# Side-chain substitutions in a nanobody directed at a ParB/Sulfiredoxin domain-containing protein

The target is a ParB/Sulfiredoxin domain-containing protein, and the sequence used here may represent a single domain of it. The site brings together the end of a helix with its following loop and the stretch nearest the C-terminus, mixing hydrophobic and charged side chains. The binder is a nanobody (VHH) of 125 residues.

Target sequence: MIEITAELIKDFLNDIDIKLVSTHNRLSLPVIKRIYKKMKYGIKFDEIKICDHLVIDGHHRYLSSLLAQIEIGTIKTLKTSATKEYKWDEVEFDENDWDTNHKIQYLNEKDAAYNELDVEIVNRIISE

Starting nanobody: QVQLVESGGGSVQAGGSLRLSCAASGRTGDFRLMAWFRQAPGKERENVAVIFRQISLTYYAESVKGRFTISRDNAKNTVYLQMNSLKPEDTAVYYCAAIPAGGYLSLKASAYQYWGQGTQVTVSS

Predicted structure:
């Protein structure tokens, strides 16, 4: 499996016709990797929230879905006057994991429930 | 197209063992998962065991943990179910099934695209 790095993500995004842009200037690389792995092994994720061409919520899921070559659903929402647009080349991919071990387990349980799977399956996918 | 063919079923006394095989043919390189399901008379088809094609991950229904082992031989496109310490309640038709690449993971029979014809396993007291 090819290692996902900030460089790989930026090269990939420059090579595709990406339709949506970010409203965050920082994302966690470990979170992207974990979601990508789940998607690659067949875990379904809920819709992201968008306004026009902007991702309002679900940035990690959006990028992971592009990397995994899986369509993710969208639902429209509102932006605010504080909403700011960032091109993907302006986004910093932080090497630090923004999720604690407790949060990771909570998300595994939530993902298993959404997919009607035993959480053991999700836990073992993450350990691969 | 894709065919799944089960073999190895039969009759055995309680405590005995059987080994089921599921040979896949056709365009089989794209499977995400293969699984064994079983259906006893008057009951719903239920998942028994699941194996991922490309990683060393297996899953077992609680009722068979420690007694059944799913394995694969990718060179032969074959999946096996080793069934040990068989009980009369294991009596069922056993089916091999597969989910292709691009499908979502599931333990529900309705999510599996490819099915074999089934092989009968009968465990007598």
């Amino acid at each position: 499996m090819i290692e996902i790095t900030a460089e790989l993500i930026k090269d990939f995004l420059n090579d595709i016709d990406i339709k949506l842009v970010s409203t965050h200037n920082r994302l966690s690389l470990p979170v992207i990797k974990r979601i990508y792995k789940k998607m690659k092994y067949g875990i379904k994720f809920d819709e992201i929230k968008i306004c026009d061409h902007l991702v309002i919520d679900g940035h990690h899921r959006y990028l992971s879905s592009l990397l995994a070559q899986i369509e993710i659903g969208t639902i429209k929402t509102l932006k605010t006057s504080a909403t700011k647009e960032y091109k993907w080349d302006e986004v910093e991919f932080d090497e630090n994991d923004w999720d604690t071990n407790h949060k990771i387990q909570y998300l595994n349980e939530k993902d298993a429930a959404y997919n009607e799977l035993d959480v053991e399956i999700v836990n073992r996918i993450i350990s691969e | 197209q894709v065919q799944l063919v089960e073999s190895g079923g039969g009759s055995v006394q309680a405590g005995g063992s059987l080994r089921l095989s599921c040979a896949a043919s056709g365009r089989t390189g794209d499977f995400r998962l293969m699984a064994w399901f079983r259906q006893a008379p008057g009951k719903e088809r239920e998942n028994v065991a699941v194996i991922f094609r490309q990683i060393s991950l297996t899953y077992y229904a609680e009722s068979v943990k420690g007694r059944f082992t799913i394995s694969r031989d990718n060179a032969k496109n074959t999946v096996y179910l080793q069934m040990n310490s068989l009980k009369p309640e294991d009596t069922a038709v056993y089916y091999c099934a597969a989910i292709p690449a691009g499908g979502y993971l599931s333990l529900k029979a309705s999510a599996y695209q490819y099915w074999g014809q089934g092989t009968q396993v009968t465990v007598s007291s």

Residues are numbered sequentially along each chain, without an antibody numbering scheme. All structures and outcomes described here come from computational prediction, and none has been measured experimentally.

One side of the site comprises target K40 and Y41 and the loop from G42 to K44. The other runs from target E116, L117 and D118 into a helix bearing E120, I121, R124 and I125, and ends at E128. In the starting model, the nanobody's CDR1 meets the first side, CDR2 lies mainly along the C-terminal helix, and CDR3 reaches both. Each variant is built from the best design so far, called the incumbent, and is compared with it.

## CDR2 and the surrounding loops

The first variant combines R32Q in CDR1 with F52E and L57R in CDR2, and predicted affinity falls sharply. In the incumbent, binder R32 hydrogen-bonds to the backbone of target K40 and rests against Y41 and G42. Binder F52 contacts target I125, and binder L57 contacts R124 and I125. The variant yields no reliable bound arrangement, so its contacts cannot be read. Placing charges beside an isoleucine, one of them also close to target R124 and of the same sign, is plausibly costly, but no single mutation can be blamed.

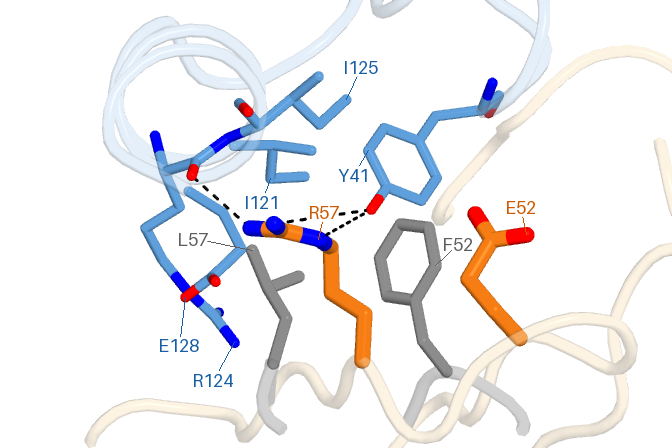
Binder mutations L57R and F52E near target Y41, I121, R124, I125 and E128, with old side chains in gray, new ones in orange and target residues in blue. Dashes in these pictures mark polar contacts in a single prediction; the text follows the consensus of the predictions, so the two can differ.

F52I alone is predicted to be tolerated, with no appreciable change. The smaller isoleucine only grazes target I125, where phenylalanine packed against it, but binder I55 now makes contact with I125. This suggests that neighboring hydrophobic residues in CDR2 can share the job of covering that surface. With no gain, the incumbent keeps F52.

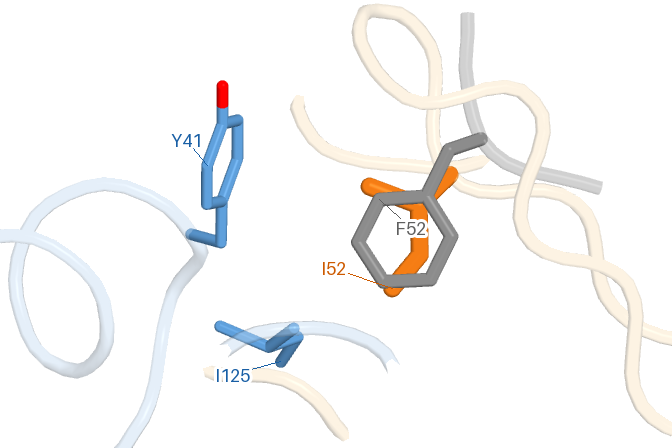
Binder mutation F52I with target Y41 and I125.

Q113D, at the far end of CDR3, leaves predicted affinity essentially unchanged. Neither the glutamine nor the aspartate makes a persistent contact with the target, so the added negative charge has no evident partner to attract or repel. The mutation is not retained.

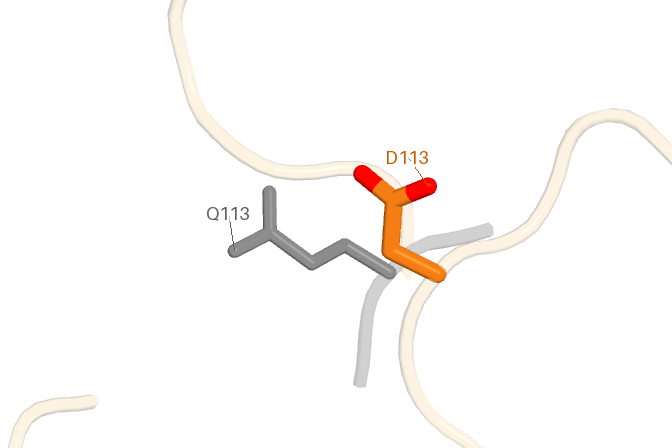
Binder mutation Q113D, with no target residue close enough to be drawn.

Together, D30N, L57F and K108A are predicted to be severely damaging. Binder position 30, in CDR1, has no stable contact before or after. F57 keeps the leucine's contacts with target R124 and I125 and adds Y41 and E128, but it does so with the nanobody bound in a different pose. In CDR3, alanine removes the salt bridge from binder K108 to target E116. Loss of this charge pair may contribute, although the effects cannot be separated. A residue can evidently touch more of the target while the design as a whole fares worse.

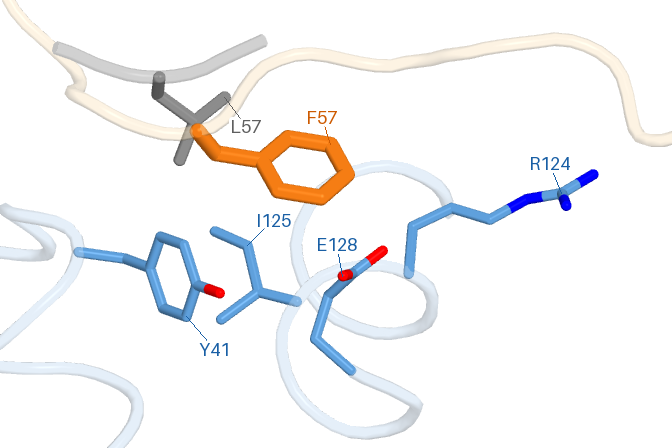
Binder mutation L57F with target Y41, R124, I125 and E128, the old binder being laid onto the new pose.

## CDR3 and its neighbors across the site

With Y59F, G103R and Y104V, predicted affinity drops steeply. In the incumbent, binder Y59 in CDR2 hydrogen-bonds to target D118 and lies against D118 and I121. In CDR3, binder G103 is only marginally in touch with target G42, and Y104 packs against target K44. The variant cannot be placed on the target with confidence. Phenylalanine lacks the tyrosine hydroxyl, arginine adds bulk and charge near the target loop, and valine offers less surface to the lysine's aliphatic chain. Any of these could matter.

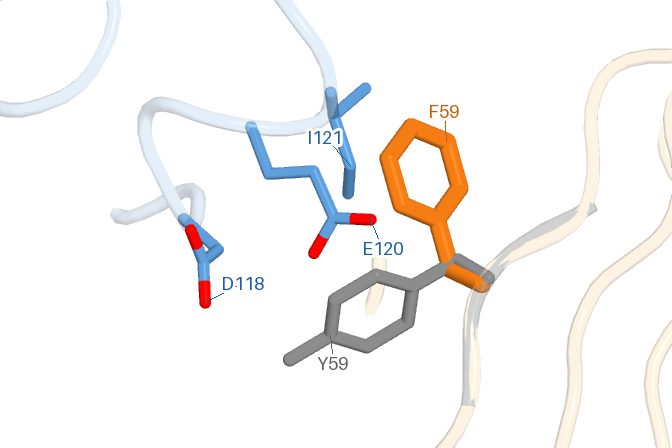
Binder mutation Y59F with target D118, E120 and I121, the variant being laid onto the earlier design's pose.

The combination of R32Q, Y104H and L107F is predicted to be strongly damaging. Binder Q32 preserves the hydrogen bond to the target K40 backbone but gives up the arginine's packing on Y41 and G42. H104 still lies against target K44, and F107 reaches target L117 in addition to I121, which the leucine already touched. Elsewhere, binder Y59 loses contact with target D118, and the salt bridge from framework K65 to target E120 disappears. These distant losses suggest a small shift of the nanobody, though its cause is unresolved.

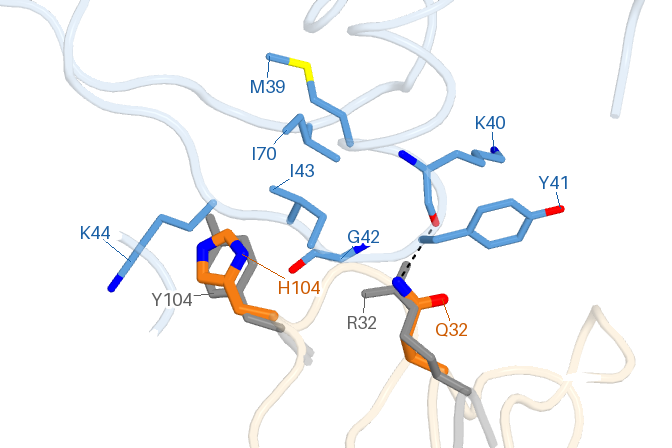
Binder mutations R32Q and Y104H with target M39, K40, Y41, G42, I43, K44 and I70.

A variant carrying F52I, L105A and L107Y shows a large fall in predicted affinity. In the incumbent, binder L105 spans the two sides of the site, packing against target Y41, G42 and L117 while its backbone hydrogen-bonds to that of G42. Alanine retains the backbone bond but none of the packing. Binder I52 contacts target Y41 in place of I125, and Y107 contacts L117 and I121. The Y59–D118 hydrogen bond and the K65–E120 salt bridge between binder and target are both lost. Because F52I was tolerated alone, the CDR3 mutations are the likelier cause.

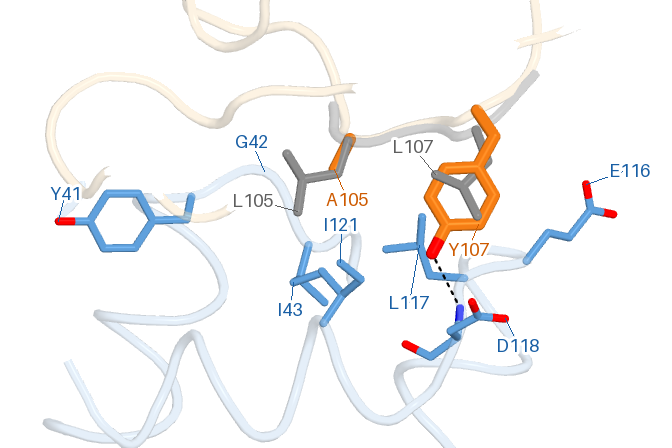
Binder mutations L105A and L107Y with target Y41, G42, I43, E116, L117, D118 and I121.

For G29L in CDR1, the prediction is neutral. Neither residue engages the target in any sustained way, so the added hydrophobic side chain apparently finds nothing on the target to cover. The incumbent stands.

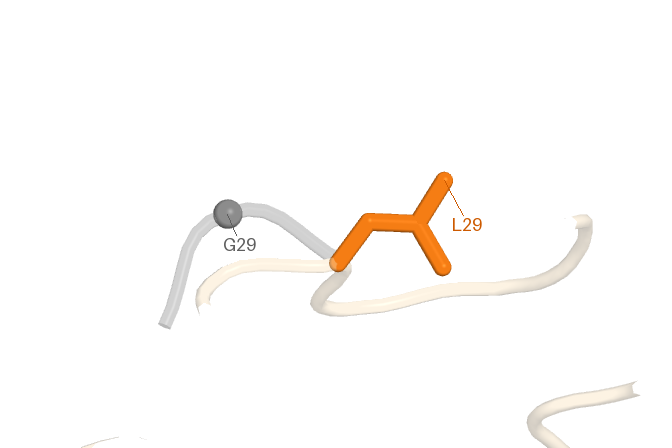
Binder mutation G29L, with no target residue near enough to be shown.

Introducing S56V, L105M and S106T lowers predicted affinity greatly. Binder positions 56 and 106 remain peripheral: V56 brushes target E128, whereas the serine brushed both R124 and E128, and T106 brushes L117 as its predecessor did. Binder M105 keeps the backbone bond and the packing on target G42 and L117, but exchanges Y41 for I121. Binder F52 switches from target I125 to Y41, and Y59 loses its hydrogen bond to D118. The unbranched methionine may fit this space differently from leucine, although it is not tested alone.

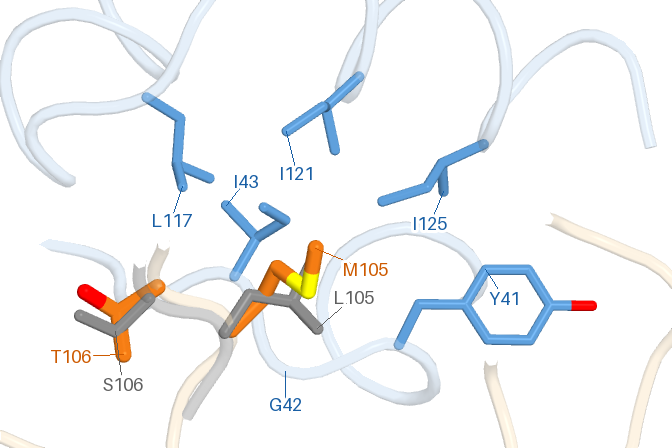
Binder mutations L105M and S106T with target Y41, G42, I43, L117, I121 and I125.

A109P is predicted to be tolerated without benefit. This CDR3 position has no lasting target contact as either alanine or proline, and the loop appears to accommodate the more restricted backbone. It is not carried forward.

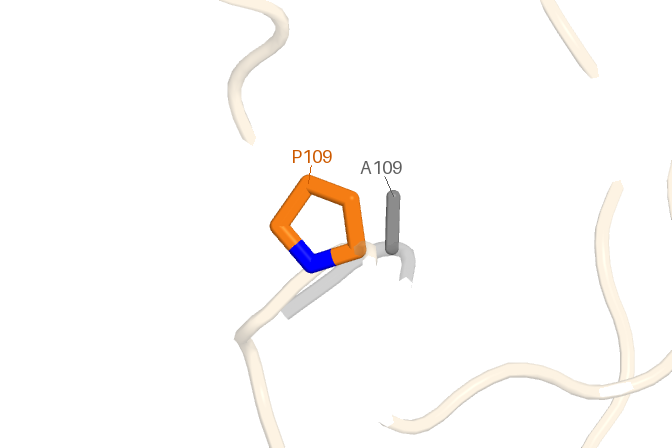
Binder mutation A109P, with no target residue within drawing range.

The single mutation L105F is predicted to be highly damaging. Like methionine, phenylalanine retains the backbone bond to target G42 and packs against G42, L117 and I121, but no longer against Y41. Binder F52 again moves from target I125 to Y41, and binder R32 loses both its hydrogen bond to K40 and its contact with Y41. Here the effect belongs to position 105. Alanine, methionine and phenylalanine all keep the backbone bond and all lose Y41, which suggests that the leucine's particular shape matters and that hydrophobicity alone is insufficient.

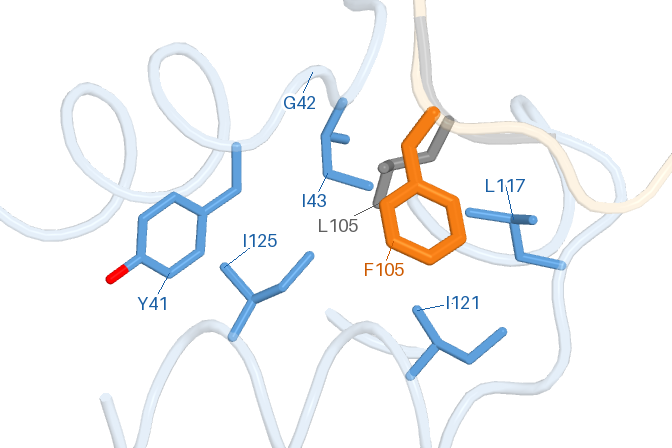
Binder mutation L105F with target Y41, G42, I43, L117, I121 and I125.

## The C-terminal helix and the flanking loops

T28D, S56D and L107M together are predicted to be advantageous. Binder position 28, in CDR1, stays out of contact. D56 forms a hydrogen bond through its backbone to target R124, which the serine only skimmed, and M107 packs against target L117 instead of I121. CDR2 also rearranges its contacts: Q54 now hydrogen-bonds to the target K40 backbone and lies against Y41, while L57 trades target I125 for I121. Binder F52 leaves I125, T58 loses its backbone bond to R124, and Y59 loses its bond to D118, which is therefore dispensable in this setting. An aspartate may suit the vicinity of R124, but no salt bridge is seen and the gain cannot be assigned to one mutation. All three are carried into the new incumbent.

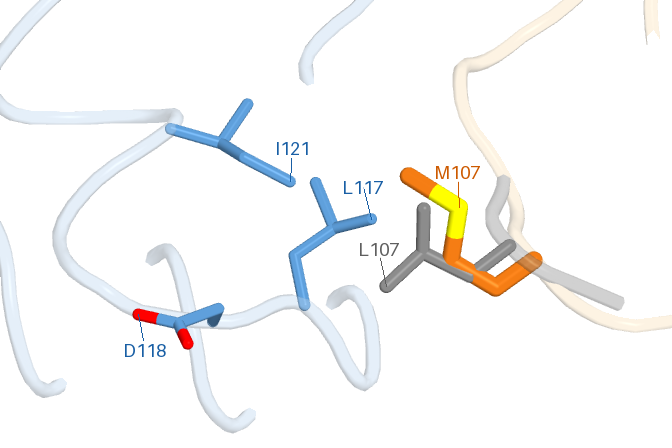
Binder mutation L107M with target L117, D118 and I121.

On this background, L57Y raises predicted affinity. The tyrosine maintains the leucine's contacts with target I121 and R124 and extends to E120, while binder I55 gains packing on target I121 and I125. A broad ring with a polar tip plausibly suits a helix face where an isoleucine lies among long charged side chains. The earlier L57F came with other mutations and a different pose, so it cannot show whether the hydroxyl matters. L57Y joins the incumbent.

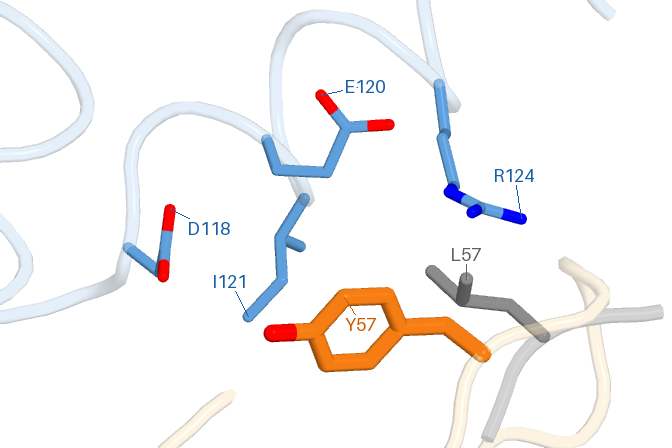
Binder mutation L57Y with target D118, E120, I121 and R124.

When K108A is made alone, predicted affinity falls. The salt bridge from binder K108 to target E116 is removed, and alanine forms no regular contact in its place. Binder M107 regains packing on target L117, which had lapsed in the incumbent, but this does not compensate. The result supports a useful role for the charge pair, and it fits the earlier variant containing K108A, where the loss was larger. The lysine stays.

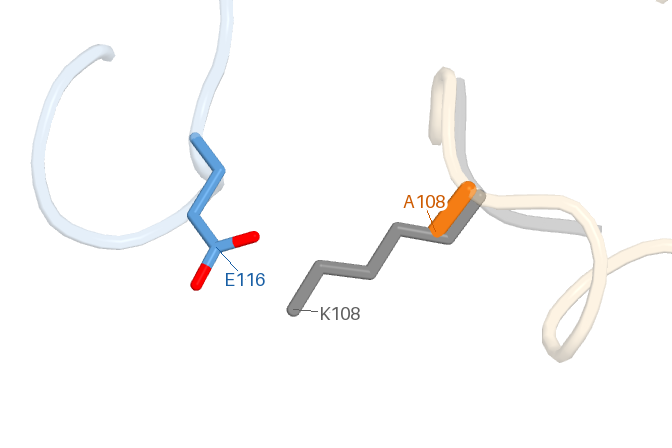
Binder mutation K108A with target E116.

Q54F, Y104W and L105W in combination are predicted to be severely damaging. In the incumbent, binder Q54 bonds to the target K40 backbone and contacts Y41, Y104 lies against target I43 and K44, and L105 bridges Y41, G42 and L117. No dependable pose emerges for the variant. Phenylalanine cannot supply a side-chain hydrogen bond, and the tryptophans may crowd the target loop. This agrees with the sensitivity of position 105, without isolating it.

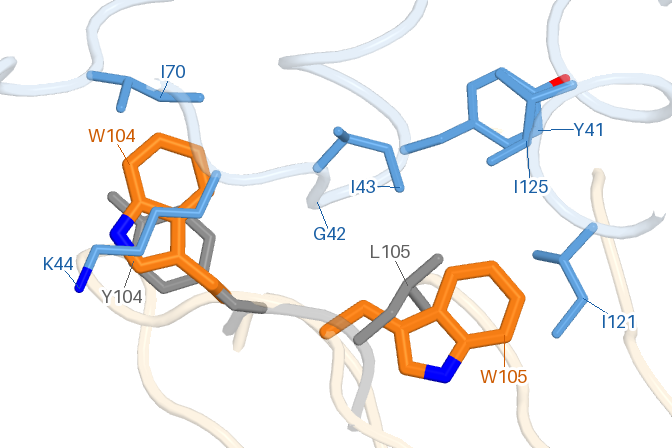
Binder mutations L105W and Y104W with target Y41, G42, I43, K44, I70, I121 and I125.

## The resulting design

The best design overall carries T28D, S56D, L57Y and L107M. Its predicted affinity is far higher than that of the starting nanobody, and its interface is modelled with confidence.

Final nanobody: QVQLVESGGGSVQAGGSLRLSCAASGRDGDFRLMAWFRQAPGKERENVAVIFRQIDYTYYAESVKGRFTISRDNAKNTVYLQMNSLKPEDTAVYYCAAIPAGGYLSMKASAYQYWGQGTQVTVSS

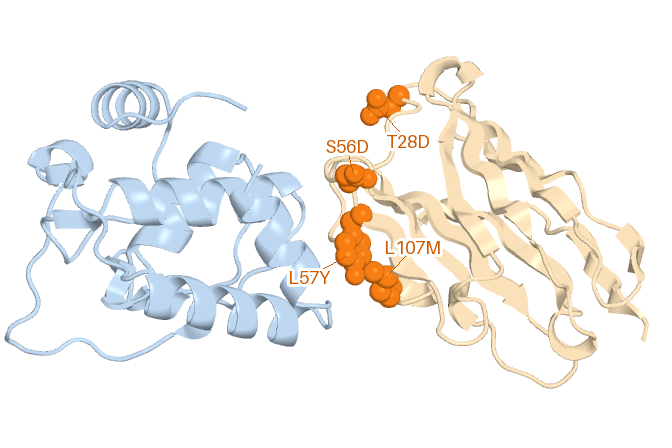
The whole final complex, with the target in pale blue, the binder in pale orange and the side chains that differ from the start as orange spheres.

## What the target asks of a binder

Around target K40 to K44, the predictions favor leucine at binder position 105, bridging Y41 and L117 while its backbone pairs with G42. The favored design also has hydrogen-bond donors, R32 and Q54, facing the K40 backbone, and an aromatic Y104 against I43 and K44. These three positions are changed only in combinations, so their individual requirements are less certain.

Along the C-terminal helix, the predictions favor hydrophobic cover of target I121 and I125, shared by binder F52 and I55, with tyrosine at 57 lying across E120, I121 and R124. Binder D56 adds a backbone bond to R124, and a positive side chain at 108, here lysine, pairs with target E116.

The predictions argue most directly against an aromatic replacement for L105 and against removing K108. More tentatively, they disfavor other substitutions at 105, charges at 52 and 57, and bulky rings at 107. The mutations tried at positions 29, 109 and 113, away from the target, offer no predicted gain.